Designing a minibinder against a Pseudonocardia ANTAR domain protein

The target is an ANTAR domain-containing protein from Pseudonocardia, possibly represented here by one domain. Its binding site is mostly helical and mixes nonpolar side chains with glutamates and arginines.

Target sequence: MPDDLDPSRPDEASRESALLERVEQLETALRSRPAIEQAKGMIMMVHRCDDEQAFRVLIAVSQSSNRKLREVAGEIVAALPADKPLPPDIAAAFDNEVRRLQAAERALDS

The starting design is a helical minibinder of 90 residues: SNSKNKSKLEKQIEKVIKISEELIKFNKKKHKAAKNPKMKKVVVKLFLKYYGPPILELKNVVIEAYKEGLISEETYKRMMKVAKELKKIQ

Modelled complex:
Amino acid sequence: MPDDLDPSRPDEASRESALLERVEQLETALRSRPAIEQAKGMIMMVHRCDDEQAFRVLIAVSQSSNRKLREVAGEIVAALPADKPLPPDIAAAFDNEVRRLQAAERALDS
Amino acid sequence: SNSKNKSKLEKQIEKVIKISEELIKFNKKKHKAAKNPKMKKVVVKLFLKYYGPPILELKNVVIEAYKEGLISEETYKRMMKVAKELKKIQ
């Protein structure tokens, strides 16, 4: 049997197709979903709340501003570290939810 | 399909390299603009956690594609520059 050529060896088109599939998966991993996790992390660090509280803030802002969760998260990730203005509807909703969070925290302090 | 010289693979690699470049550039801007050292640290930590692994895997894919002659040297060098910039984010 010839050992130098394996007829089952992937040809260039098959290797190219496998690499393409990997690259498409990486595009998905780099898009959108990490923005929500980054926004949660920033809210947790700035306002000293847990993951569930940070997620509830994002959900509430998304609902009250009528914007997609990912969009709200992206705006927060862009603005919060620099103390930059958020779009007015997001800013109003975010400030309201942060006040509610902090009011609940103060009520528990003795 | 179009009569362009570049393969579908190389076009898709270039697309994802561009996404990676934009993410790194945006992270640098956030880091520079961050109001205090605590926020600078948060910006770096979260970027590396969520974008570091997929960008490094893209580097591995690009190295494989280049060794097999499936992409240009220009595309390879562009990715190596991205990987270098990612390393500087620490």

Every structure and binding effect described here is a computer prediction, not a measurement. Each variant carries mutations in the binder and is compared with its parent, the best design so far.

Problem: What does K30F, in helix 1, do?

Solution: It gives a better predicted binder and becomes the parent. Lys30 touches target Val77, whereas Phe30 reaches both Val77 and Ala78, a nonpolar patch that probably suits a ring better than a charged chain. Binder Tyr51 also gains a hydrogen bond to the backbone of target Ala35.

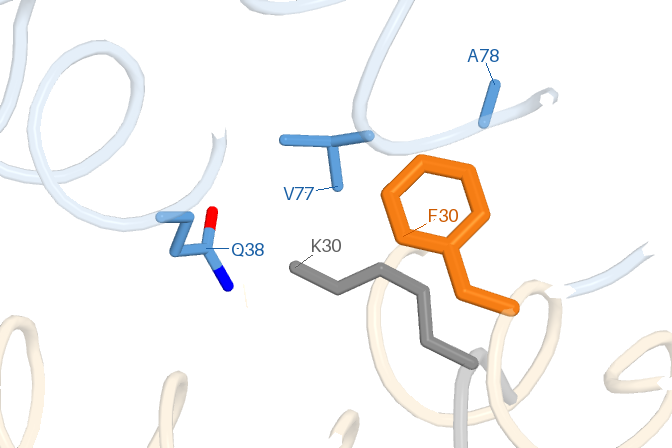
K30F, with the old side chain gray, the new one orange, and target Gln38, Val77 and Ala78 blue. Dashes in these pictures mark polar contacts in a single prediction; the description keeps to bonds found in a majority of the models.

Problem: How does E68D, a shorter acid in helix 2, fare?

Solution: It is about level by the score, so the parent stays. Glu68 rests against target Arg15 and forms a salt bridge with it. Asp68 loses the packing but pairs with both Arg9 and Arg15, apparently an even trade.

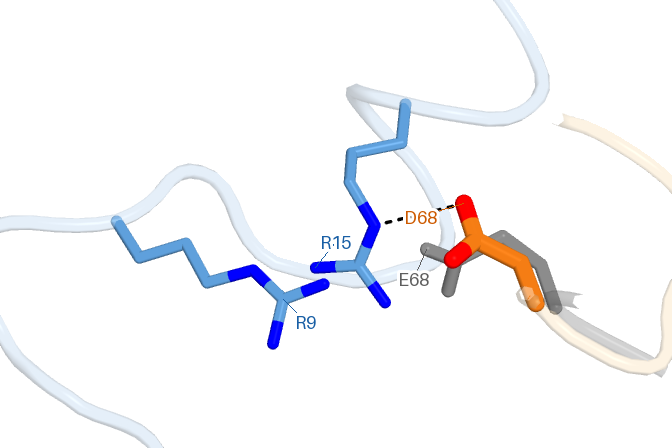
E68D beside target Arg9 and Arg15.

Problem: What follows from Y51W/P54M in helix 2?

Solution: The calculation strongly disfavors it. Tyr51 meets target Pro34 and Gln38 and hydrogen-bonds to Ala35, while Trp51, bulkier and without a hydroxyl, touches only target Leu30. Met54 keeps the proline's contact with target Leu30 and adds Ala29. Losing the tyrosine's interactions is a plausible cause, though neither mutation is tested alone.

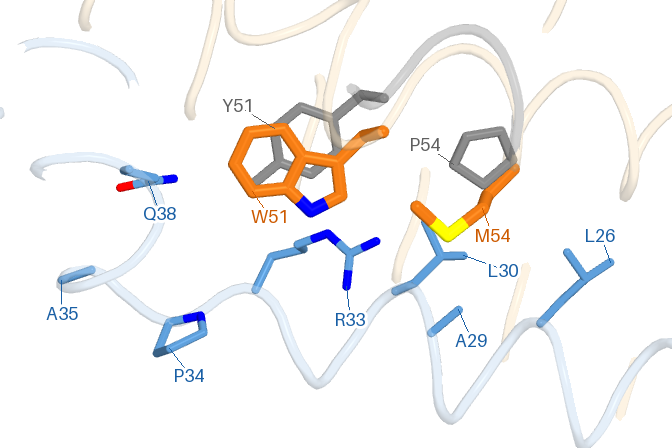
Y51W/P54M near target Ala29, Leu30, Pro34, Ala35 and Gln38.

Problem: How does Y50H, a smaller ring in helix 2, compare?

Solution: This variant is inferior by the score. Like tyrosine, His50 lies against target Pro34 and Glu37. Elsewhere, however, binder Lys35 and Tyr51 lose their hydrogen bonds to the target backbone, and binder Leu46 leaves target Gly41. The more polar ring may seat this region differently.

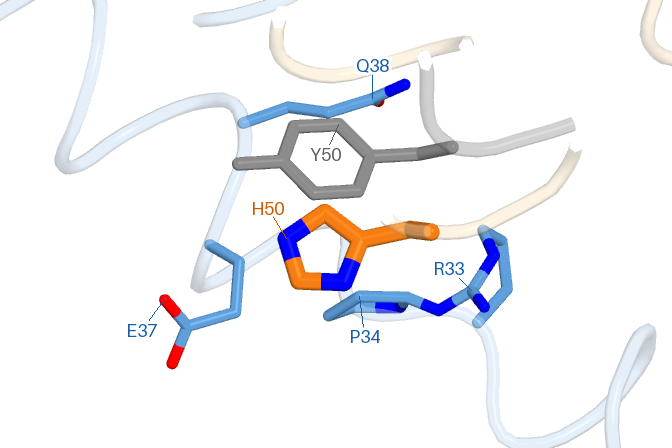
Y50H with target Arg33, Pro34, Glu37 and Gln38.

Problem: L9M/L46H replaces leucines in helices 1 and 2. What results?

Solution: The result is a far poorer predicted binder. Met9 retains target Glu16, Leu19 and Leu20, but His46 keeps only target Gly41, losing Gln38 and Met42. Binder Gln12 and Val16 also part from target Val23. A polar ring probably fits badly in the space Leu46 fills, although Met9 may share responsibility.

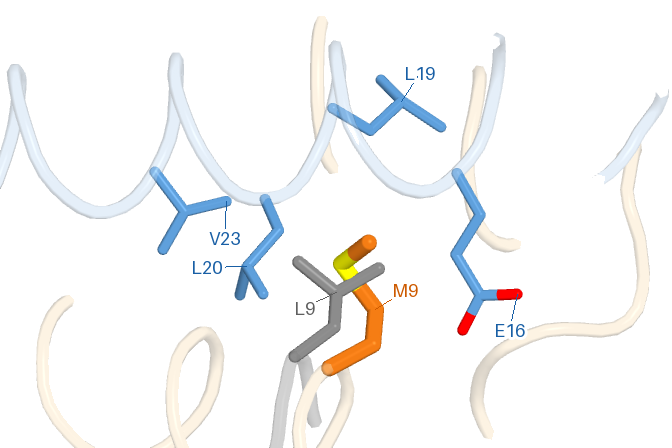
L9M among target Glu16, Leu19, Leu20 and Val23.

Problem: What is the effect of V42L in helix 2?

Solution: V42L is favored by the calculation and is carried forward. In the parent, Val42 reaches only target Met45, while Leu42 spans Met42 and Met45. The extra carbon seems to improve the hydrophobic fit against these flexible methionines.

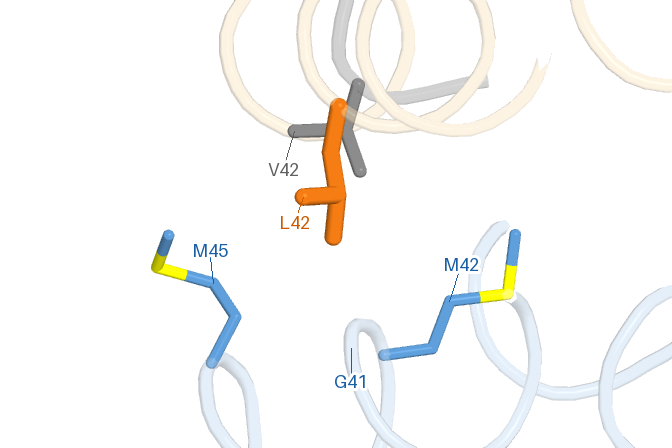
V42L beside target Gly41, Met42 and Met45.

Problem: How does Q12N/K35N, in helix 1 and the following loop, perform?

Solution: It is a poorer predicted binder. Gln12 lies along target Leu20, Val23 and Glu24 and hydrogen-bonds to Glu27, but Asn12 retains only Leu20. Binder Val16 and Val61 lose target Val23 too. Asn35 preserves the backbone hydrogen bond with target Pro81, so the shorter reach at position 12 is the likelier, though unisolated, cause.

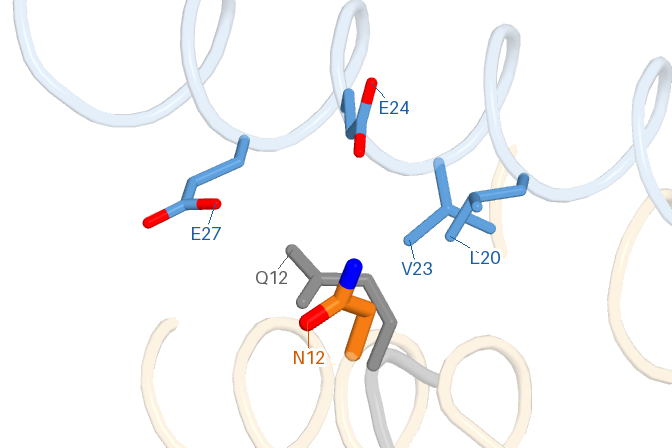
Q12N with target Leu20, Val23, Glu24 and Glu27.

Problem: What happens with A33P, at the end of helix 1?

Solution: By the score, it is far inferior. Ala33 only grazes target Ala82, and Pro33 has no lasting contact. Proline lacks an amide hydrogen and restricts the backbone, so it may distort the helix end. Consistent with that, binder Phe30 loses target Val77 and binder Lys35 its bond to target Pro81. New contacts with target Ala78 and Gln38 do not compensate.

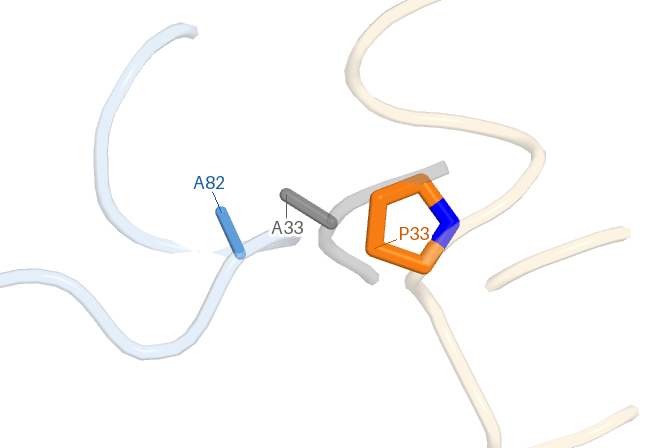
A33P near target Ala82.

Problem: Does K18S, in helix 1, alter the prediction?

Solution: The calculation shows no real preference, and the parent stays. Neither lysine nor serine holds a target contact here, so this charge appears dispensable for the interface.

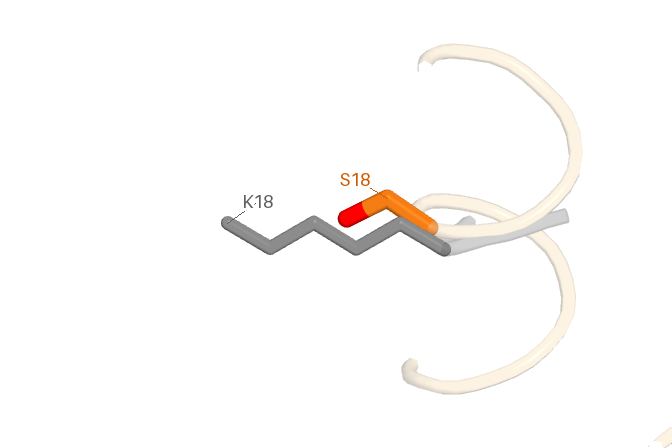
K18S, with no target residue near enough to draw.

Problem: What comes of S3N, in the N-terminal loop?

Solution: It is a comparable predicted binder and is not adopted. Neither side chain engages the target steadily. Binder Lys35 picks up a contact with target Asp83, without evident benefit.

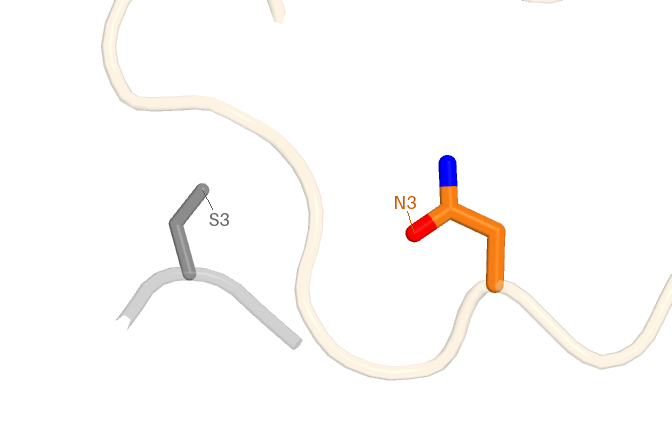
S3N, with the old binder overlaid on the new pose and no target residue nearby.

Problem: Where does V43N, in helix 2, leave the design?

Solution: It is heavily disfavored by the calculation. Val43 sits against target Pro81, whereas Asn43 merely brushes target Gln38 and Met42. Binder Leu46 loses target Met42, and binder Tyr51 loses target Leu30 and Gln38. A polar amide at this nonpolar contact seems to loosen the surrounding packing.

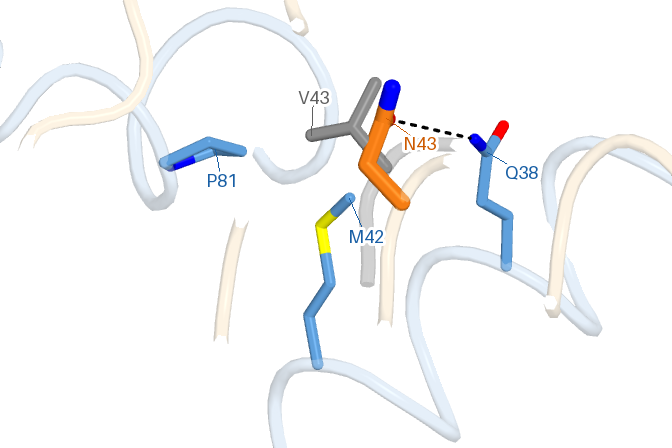
V43N with target Gln38, Met42 and Pro81.

Problem: K77E reverses a charge in helix 3. What is the outcome?

Solution: The score is essentially unchanged, and the parent remains. Neither Lys77 nor Glu77 of the binder has a stable partner on the target, which probably explains the tolerance.

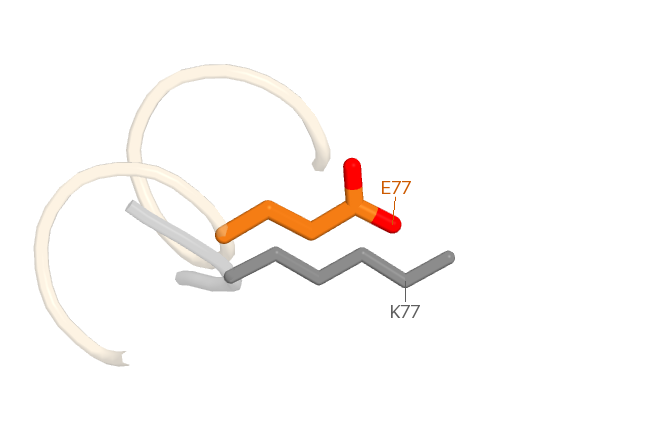
K77E, with no target residue within drawing range.

Problem: How does S1N/K81R, at the N terminus and in helix 3, rank?

Solution: It roughly ties by the score and is not kept. Both mutations preserve the side chain's polar or basic character, and neither position contacts the target consistently, before or after.

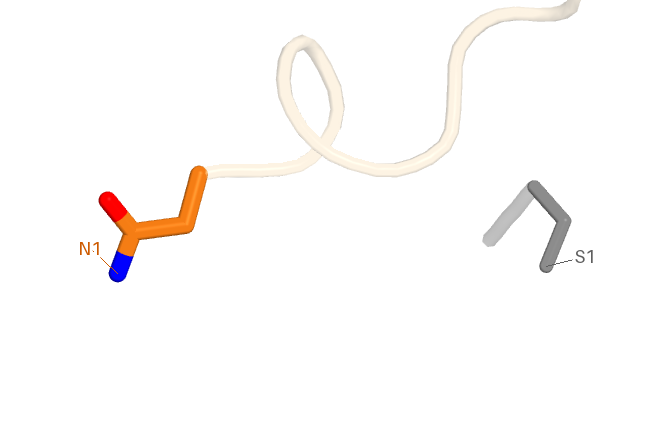
S1N, with the old binder superposed on the new pose and no target residue close by.

Problem: What does V44A/K59G, shrinking two side chains in helix 2, produce?

Solution: The variant is superior by the score and becomes the parent. Neither position has a steady target contact in either design, although binder Val61 gains target Leu19. The contacts do not clearly explain the improvement, and neither mutation can be credited alone.

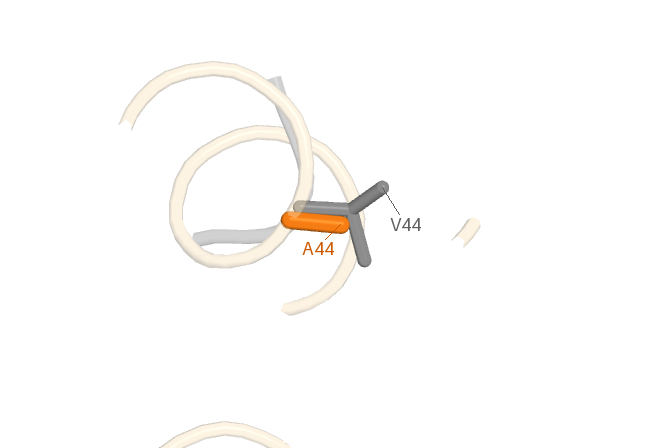
V44A, with no target residue close enough to show.

Problem: How does F30M/Y50K, across helices 1 and 2, turn out?

Solution: It is a much poorer predicted binder. Met30 keeps target Val77 but exchanges Ala78 for Gln38. Lys50 keeps target Glu37, without forming a salt bridge, and loses Pro34. Binder Tyr51 loses its hydrogen bond and binder Leu42 leaves target Met42, while binder Leu23 and Phe26 gain contacts. Together with K30F and Y50H, this suggests that large aromatic side chains suit both positions, though their shares here cannot be separated.

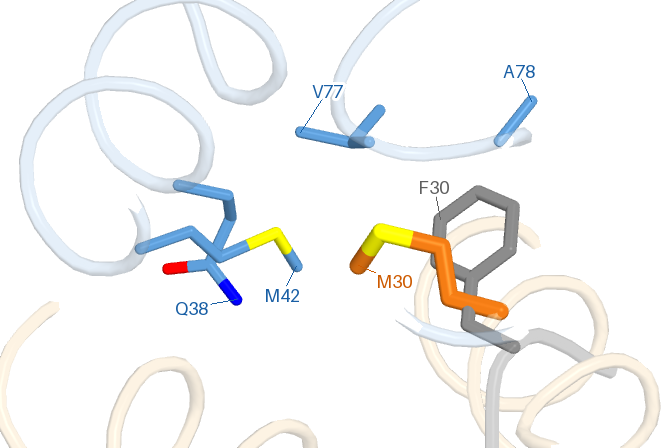
F30M near target Gln38, Met42, Val77 and Ala78.

Problem: What does L9H/F47N, also in helices 1 and 2, do?

Solution: The calculation disfavors it by a wide margin. His9 keeps target Leu20 but gives up Glu16 and Leu19, and nearby binder Lys8 and Gln12 lose packing. Asn47 packs against and hydrogen-bonds to target Gln38, which Phe47 scarcely reaches. Removing two hydrophobic side chains apparently outweighs this and other new contacts, but either mutation could dominate.

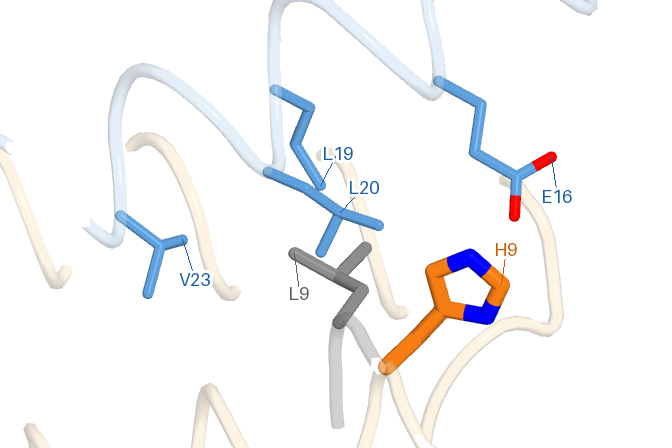
L9H among target Glu16, Leu19, Leu20 and Val23.

The best design, K30F/V42L/V44A/K59G, is a far better predicted binder than the start, and its interface is modelled with confidence: SNSKNKSKLEKQIEKVIKISEELIKFNKKFHKAAKNPKMKKLVAKLFLKYYGPPILELGNVVIEAYKEGLISEETYKRMMKVAKELKKIQ

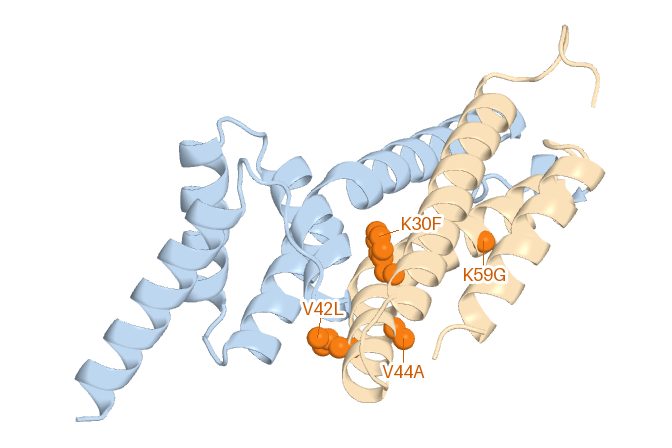
The final complex, with the target pale blue, the binder pale orange and side chains that differ from the start as orange spheres.

Against this target, the predictions favor nonpolar packing from two binder helices: Phe30 on target Val77 and Ala78, Leu42 on target Met42 and Met45, and Val43 on target Pro81. They also prefer binder Tyr50 beside target Pro34. Paired mutations support, less directly, keeping binder Leu9 and Leu46 for packing and binder Gln12 and Tyr51 for hydrogen bonds to target Glu27 and Ala35.

Complementary charges accompany this packing, with binder Lys15 facing target Glu27, binder Glu57 and Glu64 facing target Arg22, and either acid at binder position 68 facing target Arg15. Mutations away from the interface are mostly neutral, apart from the favored V44A/K59G pair. The predictions argue against proline at binder position 33, replacing the interface tyrosines, and putting polar side chains at hydrophobic contacts.